Mutating a nanobody against a Chitinophaga STAS domain-containing protein

The target is a STAS domain-containing protein from Chitinophaga: MKFKIDTKEKIVVFSPEVDSLDANMSDTLFSTITSLSELNGRNLILDLSFVKNFDDKGLEDILAVYQHMYDTNHSCAITGVNTTLTVTLKEAGGEMLNLAPTMAEAIDLVMMEELERELLDGLE

The starting binder is a nanobody of 116 residues: QLQLVESGGGLVQAGGSMRLSCAASGSISGYVYGWHRQAPGKQRELVAAIGNRKTYYDDSVKGRFTISRDNTKNTVYLQMNSLKVEDTAVYYCARMDGLGIGSNYWGQGTQVTVSS

Structure prediction before any mutation:
């Protein structure tokens, strides 16, 4: 899968450079992202600005990556999604899905959740 | 400047229920809010907290108290059930800032008195 990454102190921005996320791909987002050593200890932003469409398998792949981040006690936000795909993501991911219209808002979302973990996990 | 106003306190019999409200003057979305309490002669203690994804409850209130929020009304709630005399305290709402030590924004407090 062709992609870009941008690694920040607490965030990896992952940008798949493909027109479509579908069942025809040889590698999944999940397999590609979970093998990145840069992701260790960091939150994830999925920048889908190159992605024009996805099928049910691509949708499942996006949501699996999203859920993996929370299962590993980190956050994920999704940005750059076109209008049609935004509706599909909202319907499938529900109200708690961090779907941000801009990169700045995506960063804000994951960093506020990082602070929340710092405050609340220490109390348990 | 952020203002927090608590309401809903008063006198209640043991075993009773009460709901506290904390109205914020601005958006609460994305921030961690907590209810703290202070009984006479005791230190202020955190009772419950709510963030975007997580909640916290002190062991003394688990199963009896529920923290919630309504982002459209900029209001945080504490539902208190099965109240005990030892729950008697002034209850304070706070926005909890984790970027520095002790940087909470406090309300004025509301008295809760549980009679036997």
């Amino acid at each position: 899968m062709k992609f870009k990454i941008d690694t920040k102190e607490k965030i990896v921005v992952f940008s798949p450079e493909v027109d479509s996320l579908d069942a025809n791909m040889s590698d999944t987002l999940f397999s590609t992202i979970t093998s990145l050593s840069e992701l260790n200890g960091r939150n994830l932003i999925l920048d889908l600005s190159f992605v024009k469409n996805f099928d049910d398998k691509g949708l499942e792949d996006i949501l699996a990556v999203y859920q993996h981040m929370y299962d590993t006690n980190h956050s994920c936000a999704i940005t750059g999604v076109n209008t049609t795909l935004t509706v599909t993501l909202k319907e499938a991911g529900g109200e708690m899905l961090n779907l941000a219209p801009t990169m700045a808002e995506a960063i804000d979302l994951v960093m506020m959740e990082e602070l929340e973990r710092e405050l609340l996990d220490g109390l348990e | 400047q952020l203002q927090l106003v608590e309401s809903g306190g008063g006198l209640v019999q043991a075993g009773g229920s009460m709901r506290l409200s904390c109205a914020a003057s601005g958006s609460i979305s994305g921030y961690v809010y907590g209810w703290h309490r202070q009984a006479p002669g005791k230190q202020r203690e955190l009772v419950a907290a709510i963030g975007n994804r997580k909640t916290y409850y002190d062991d003394s209130v688990k199963g009896r108290f529920t923290i919630s929020r309504d982002n459209t009304k900029n209001t945080v709630y504490l539902q208190m059930n099965s109240l005990k005399v030892e729950d008697t305290a002034v209850y304070y709402c706070a926005r909890m800032d984790g970027l520095g030590i002790g940087s909470n924004y406090w309300g004025q407090g509301t008295q809760v008195t549980v009679s036997s």

The site lies mainly on a helical stretch of the target from Glu105 to Leu123, where acidic residues mix with methionine and leucines, and extends to target Tyr66, Tyr70, Met96 and Asn98. The starting binder meets it through CDR1 and CDR2. Numbering runs sequentially along each chain, not by an antibody scheme. All structures and binding effects here are computed, not measured. Each trial mutates the baseline, meaning the best design so far.

Trial 1. The mutations are Ala49→Phe/Ile101→Thr. Binder Ala49, in CDR2, only grazes target Leu120, and binder Ile101, in CDR3, has no stable contact. Owing to these mutations, the complex is predicted to strengthen, and both enter the baseline. Phe49 rests against target Leu119, Leu120 and Leu123, while binder Thr101 still has no partner. The ring probably helps by covering these hydrophobic leucines, though this trial alone cannot separate the two changes.

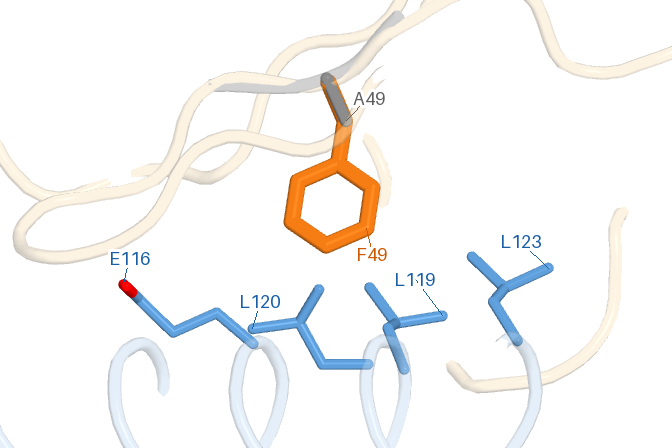
Ala49→Phe beside target Glu116, Leu119, Leu120 and Leu123 (blue), with the old binder laid onto the new pose, the old side chain gray and the new one orange. Dashes in these pictures mark polar contacts in a single prediction; a bond that most other predictions lack is treated as absent in the text.

Trial 2. Tyr56→Glu/Gly98→Asp changes a CDR2 ring lying on target Leu120 and Leu123, and a CDR3 glycine that brushes target Leu115 and Leu119. Following these mutations, the target is expected to be bound worse than by the baseline. Binder Glu56 reaches the same leucines as the tyrosine, and Asp98 hardly meets the target. Adding negative charges beside a surface that is both acidic and hydrophobic is the likely cost.

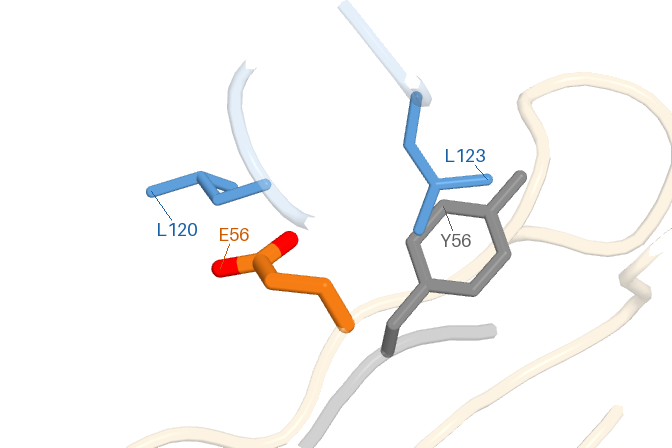
Tyr56→Glu with target Leu120 and Leu123.

Trial 3. Arg53→Lys alters a CDR2 residue that lies against target Tyr70 and Met96, forms a salt bridge with target Glu113, and hydrogen-bonds to target Tyr66, Tyr70 and the Met96 backbone. According to the prediction, this variant binds the target better than the baseline, so it is carried forward. Lys53 gives up the hydrogen bonds to the tyrosines, keeps the other contacts and adds a hydrogen bond to target Asn98. Its compact charged tip may fit this spot better than arginine's broad one.

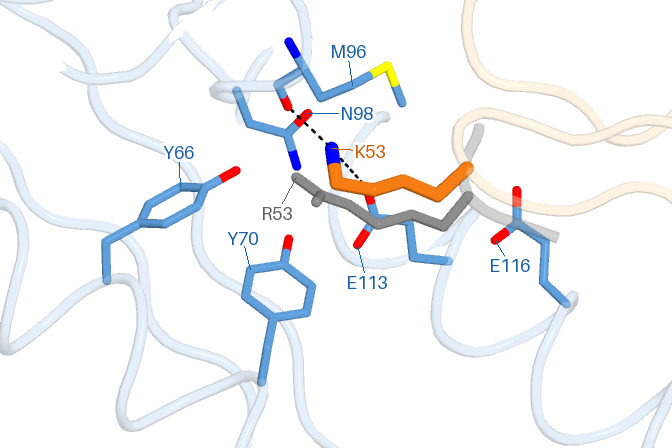
Arg53→Lys with target Tyr66, Tyr70, Met96, Asn98, Glu113 and Glu116.

Trial 4. Gly30→Leu/Val32→Ile modifies CDR1, where the glycine skims target Asp108 and Met112 and the valine touches target Leu115. With both applied, predicted binding is enhanced, and they join the baseline. Leu30 reaches target Glu105 and Leu109, while binder Ile32 spans target Met112, Leu115, Glu116 and Leu119. The larger aliphatic side chains presumably bury more of the helix.

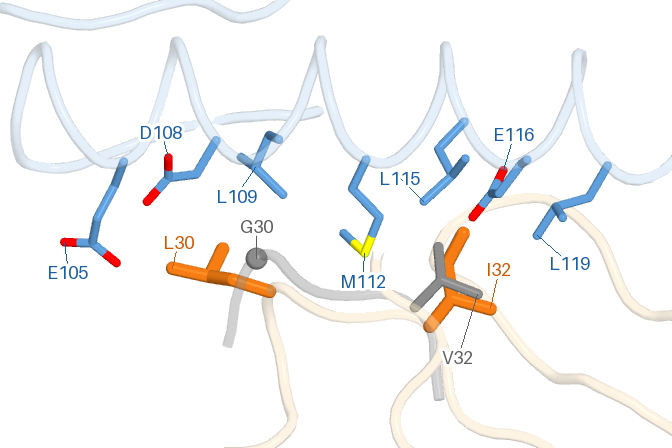
Gly30→Leu/Val32→Ile with target Glu105, Asp108, Leu109, Met112, Leu115, Glu116 and Leu119.

Trial 5. Leu30→Asp replaces the side chain resting on target Glu105 and Leu109. Against the baseline, this variant loses on predicted affinity. Asp30 leaves the target leucine and sits close to target Glu105 and Asp108, suggesting both lost hydrophobic contact and repulsion between like charges.

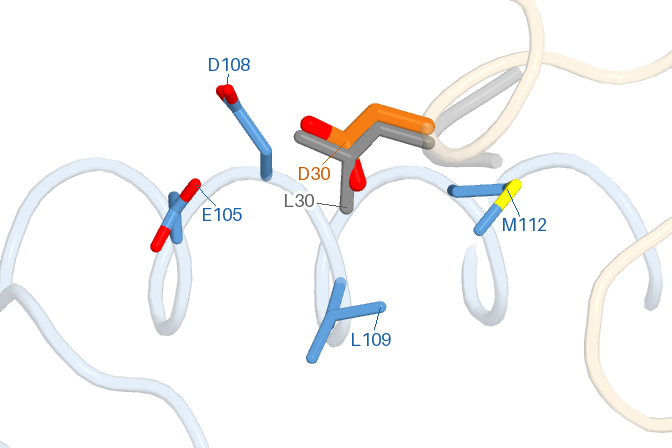
Leu30→Asp with target Glu105, Asp108, Leu109 and Met112.

Trial 6. Leu30→Asn puts a neutral amide in place of the same leucine on target Glu105 and Leu109. Once it is introduced, the modelled interaction weakens. Asn30 touches target Asp108 instead, and the backbone of binder Lys54 loses its hydrogen bond to target Glu116. Since an uncharged residue also falls short, repulsion is probably not the whole explanation for trial 5: leucine's packing seems to matter in itself.

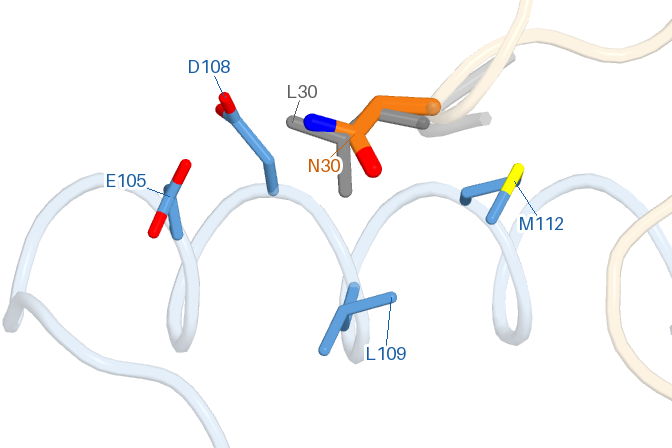
Leu30→Asn with target Glu105, Asp108, Leu109 and Met112.

Trial 7. In Ile32→Tyr/Lys54→Glu, the outgoing isoleucine covers target Met112, Leu115, Glu116 and Leu119, and the lysine lies along target Glu116 and Leu120. Owing to this pair, the complex is predicted to weaken greatly. No reliable pose emerges, so contacts cannot explain the result. A bulky ring might crowd the helix, or the new carboxylate might repel target Glu116.

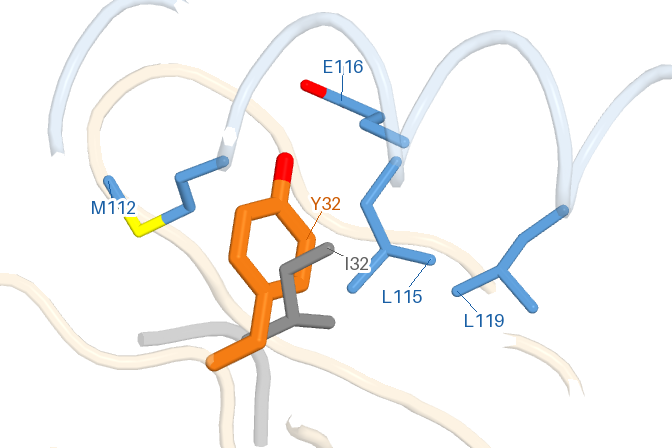
Ile32→Tyr with target Met112, Leu115, Glu116 and Leu119.

Trial 8. Phe49→Ala restores the starting residue where the ring meets target Leu119, Leu120 and Leu123. Following this mutation, the target is expected to be bound far worse than by the baseline. Ala49 scarcely reaches target Leu120, and binder Leu30, Ile32 and Leu46 lose contact with target Glu105, Leu119 and Leu123, respectively. This reversal isolates the value of binder Phe49, which appears both to cover the leucines and to steady other parts of the interface.

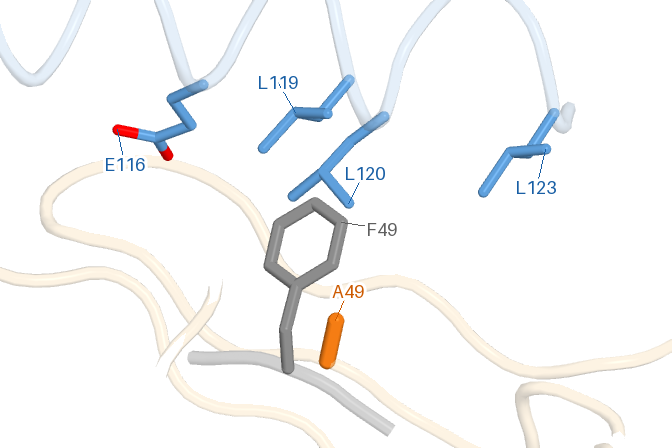
Phe49→Ala with target Glu116, Leu119, Leu120 and Leu123.

Trial 9. Asn52→Ser/Tyr56→Leu changes two CDR2 residues. The asparagine hydrogen-bonds to target Asn98 and Glu113 and touches target Met112, while the tyrosine covers target Leu120 and Leu123. According to the prediction, this variant binds far worse than the baseline. Binder Leu56 retains both leucine contacts, but Ser52 lacks the bond to target Asn98, and binder Lys54 loses its backbone bond to target Glu116. Serine may be too short to bridge the target's loop and helix, although removing the ring could also contribute.

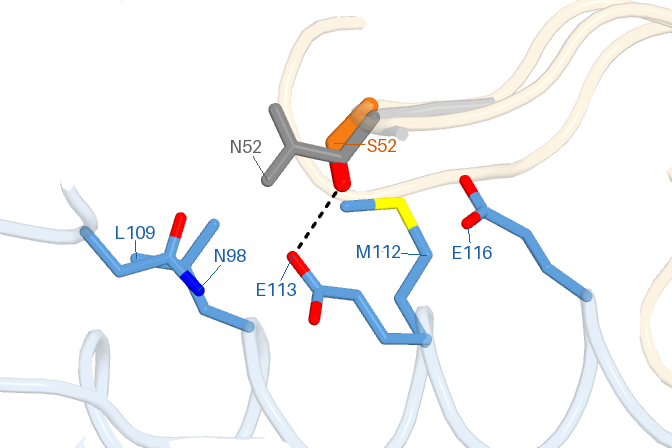
Asn52→Ser with target Asn98, Leu109, Met112, Glu113 and Glu116.

Trial 10. Phe49→Trp/Leu99→Met exchanges the ring on target Leu119, Leu120 and Leu123, along with a CDR3 leucine on target Glu118 and Leu119. With both applied, computed binding is roughly maintained, and the baseline stays as it is. Trp49 trades target Leu123 for Glu116, and binder Met99 keeps its predecessor's partners. Both positions seem to tolerate another sizeable hydrophobic residue.

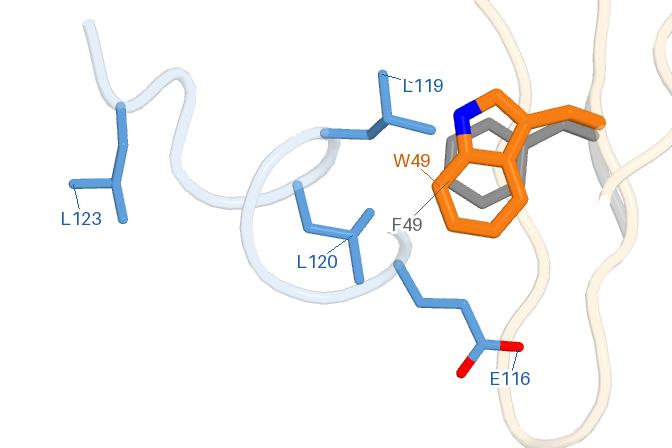
Phe49→Trp with target Glu116, Leu119, Leu120 and Leu123.

Trial 11. Lys53→Arg/Gly98→Ser replaces the lysine engaging target Tyr70, Met96, Asn98 and Glu113, and the glycine near target Leu115 and Leu119. Against the baseline, this variant loses on modelled affinity. Arg53 recovers its hydrogen bonds to target Tyr66 and Tyr70 but makes none to target Asn98, and binder Ser98 has only a glancing contact. The result agrees with the preference for lysine in trial 3, though serine's share is unknown.

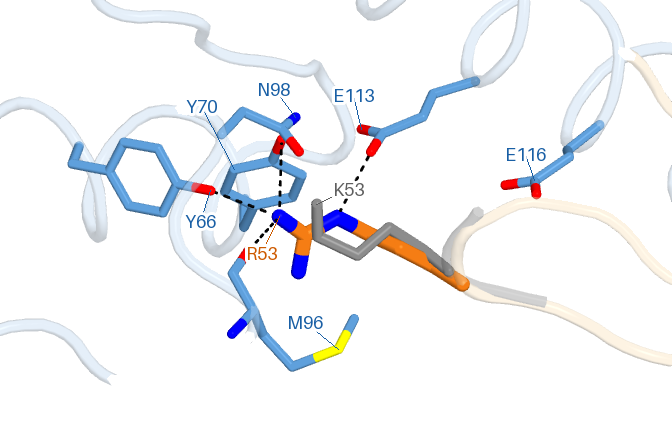
Lys53→Arg with target Tyr66, Tyr70, Met96, Asn98, Glu113 and Glu116.

Trial 12. Leu30→Asn/Phe49→Ala alters both ends of the interface, where the leucine meets target Glu105 and Leu109 and the ring meets target Leu119, Leu120 and Leu123. Once the pair is introduced, the predicted interaction weakens sharply. Asn30 still touches target Leu109, but binder Ala49 leaves the other leucines largely uncovered, and binder Asn52 loses its bond to target Asn98. Trials 6 and 8 suggest that the missing ring costs more.

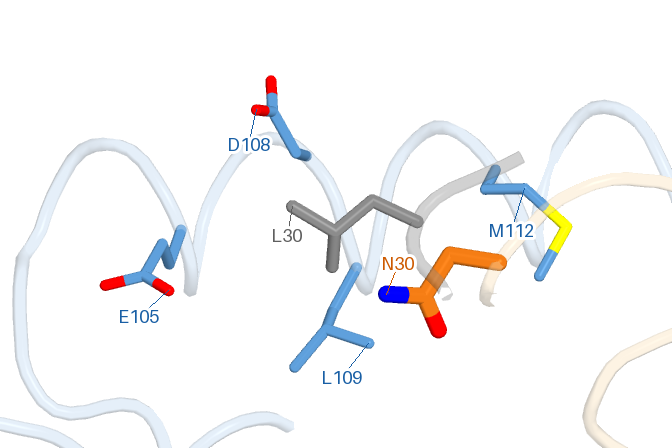
Leu30→Asn, from the double mutant, with target Glu105, Asp108, Leu109 and Met112.

Trial 13. Lys53→Leu substitutes a nonpolar side chain for the one that pairs with target Glu113 and hydrogen-bonds to target Asn98 and the Met96 backbone. Owing to this mutation, the modelled complex weakens. Leu53 lies against target Glu113, Glu116 and Arg117, with neither the salt bridge nor the bonds to the loop. Binder Asn52 also lets go of target Asn98. The new packing apparently cannot replace this polar network.

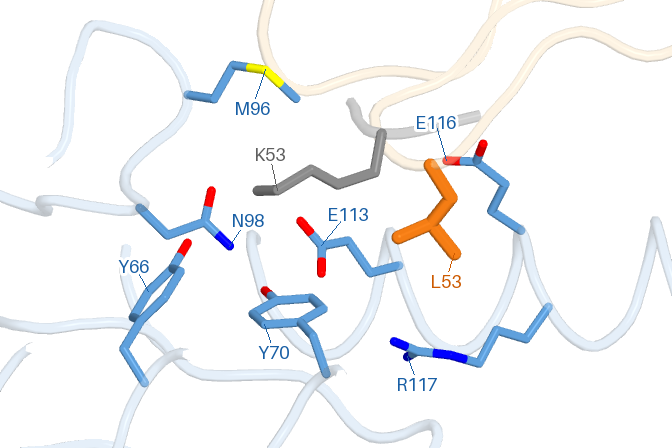
Lys53→Leu with target Tyr66, Tyr70, Met96, Asn98, Glu113, Glu116 and Arg117.

Trial 14. Phe49→Ala/Gly98→Ser changes the ring over target Leu119, Leu120 and Leu123, and the glycine that skims target Leu115 and Leu119. Following these mutations, the target is predicted to be bound far worse than by the baseline. Neither new residue makes much contact, and the losses elsewhere repeat those of trial 8. Removing the ring is probably enough to account for the drop.

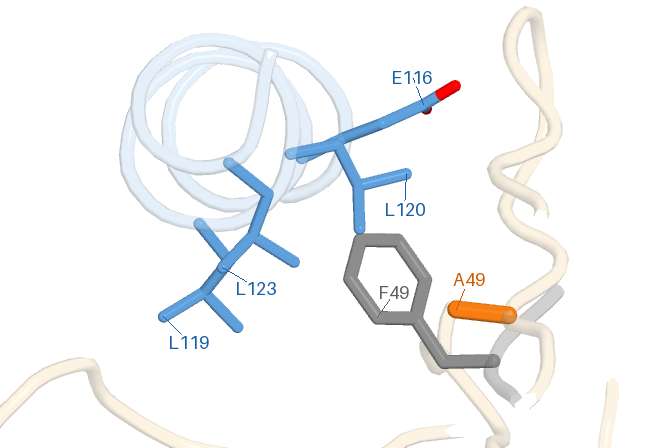
Phe49→Ala, from the double mutant, with target Glu116, Leu119, Leu120 and Leu123.

Trial 15. Leu30→Asn/Ile32→Val acts on the CDR1 pair that follows the target helix from Glu105 to Leu119. According to the prediction, this variant binds worse than the baseline. Asn30 touches only target Asp108, and binder Val32 only target Leu115. Reduced hydrophobic coverage is the likely cause, but Leu30→Asn is unfavorable alone, so valine's effect remains uncertain.

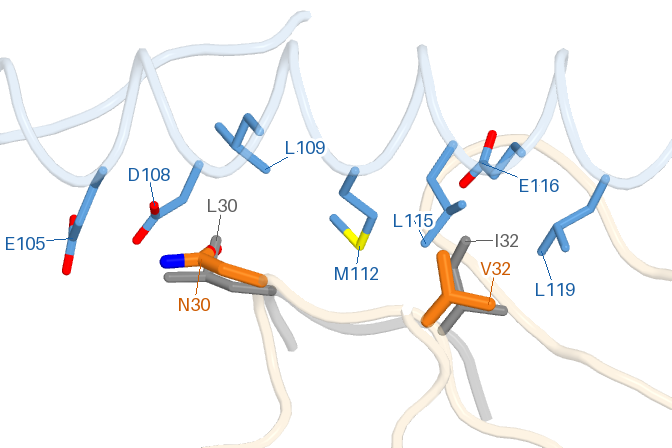
Leu30→Asn/Ile32→Val with target Glu105, Asp108, Leu109, Met112, Leu115, Glu116 and Leu119.

Trial 16. Lys53→Tyr/Gly98→Leu replaces the lysine among target Tyr70, Met96, Asn98 and Glu113, and the glycine beside target Leu115 and Leu119. With both applied, predicted binding is greatly reduced. Tyr53 hydrogen-bonds to target Arg117 but lacks the salt bridge and loop contacts, while binder Leu98 settles on target Leu115. Losing the lysine plausibly hurts as in trial 13, and added bulk at either position may deepen the loss.

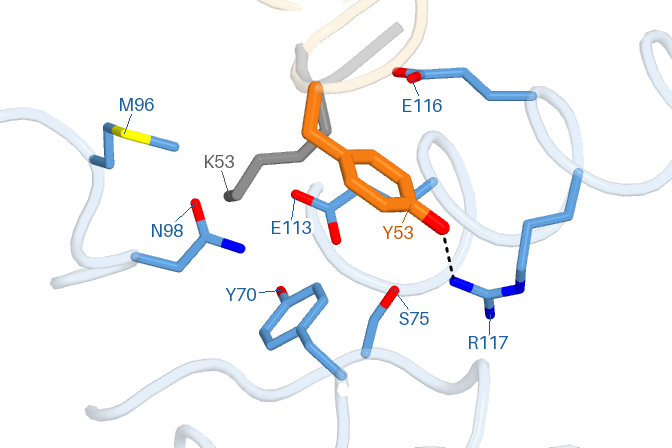
Lys53→Tyr with target Tyr70, Ser75, Met96, Asn98, Glu113, Glu116 and Arg117.

Trial 17. Ile32→Gln/Asn52→Tyr exchanges the isoleucine on target Met112, Leu115, Glu116 and Leu119, and the asparagine bonded to target Asn98 and Glu113. Against the baseline, this variant loses heavily on computed affinity. Gln32 hydrogen-bonds to the backbone of target Met112 but no longer reaches target Leu119. Binder Tyr52 leans on target Leu109, Met112 and Glu113 without asparagine's side-chain bonds, and binder Leu30 loses both its partners. The ring may displace that leucine, though the polar glutamine could share the blame.

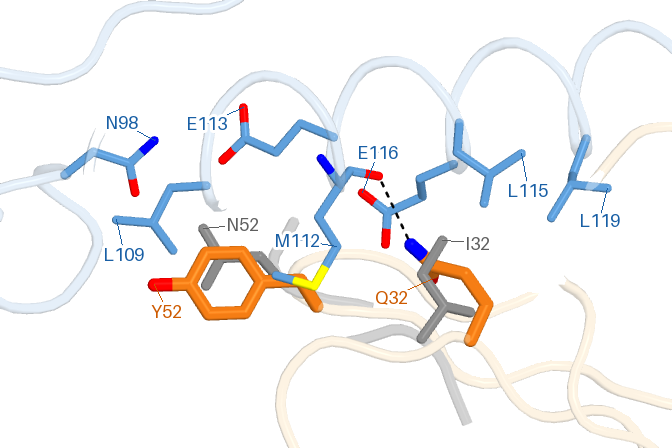
Ile32→Gln/Asn52→Tyr with target Asn98, Leu109, Met112, Glu113, Leu115, Glu116 and Leu119.

The best design overall is the baseline set in trial 4, carrying Gly30→Leu/Val32→Ile/Ala49→Phe/Arg53→Lys/Ile101→Thr. It is predicted to bind far better than the starting nanobody, and its interface is modelled with confidence.

Its sequence is: QLQLVESGGGLVQAGGSMRLSCAASGSISLYIYGWHRQAPGKQRELVAFIGNKKTYYDDSVKGRFTISRDNTKNTVYLQMNSLKVEDTAVYYCARMDGLGTGSNYWGQGTQVTVSS

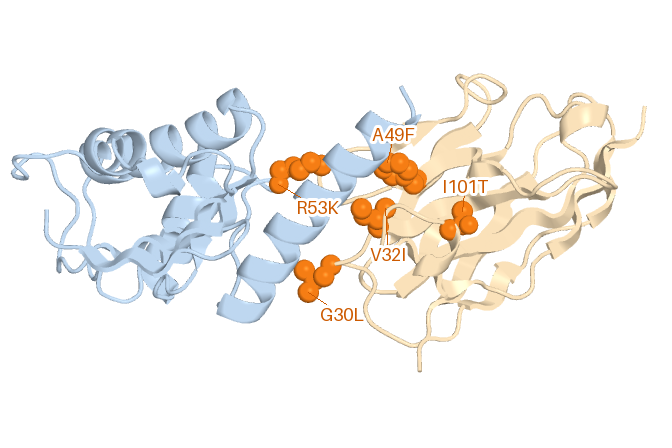
The whole final complex, with the target pale blue, the binder pale orange and the side chains that differ from the start as orange spheres.

The predictions favor a binder that covers the hydrophobic face of the target helix and ties it to the neighboring loop. The clearest need is a large aromatic residue at binder position 49, over target Leu119, Leu120 and Leu123: phenylalanine serves, and tryptophan appears tolerated. Binder Leu46, Tyr56 and Leu99 surround that patch. In CDR1, the favored side chains are aliphatic, with leucine at position 30 on target Leu109 and, less certainly, isoleucine at position 32 on target Met112, Leu115 and Leu119.

At the polar part of the site, the predictions favor lysine at binder position 53 and probably asparagine at 52, each linking target Asn98 to Glu113, while the binder backbone from 52 to 54 hydrogen-bonds to target Glu116. They disfavor alanine at binder position 49, aspartate or asparagine at 30, and arginine or leucine at 53. On the weaker evidence of paired mutations, they also argue against tyrosine at 32, 52 or 53 and against acidic residues at 54, 56 or 98, which face an already acidic target.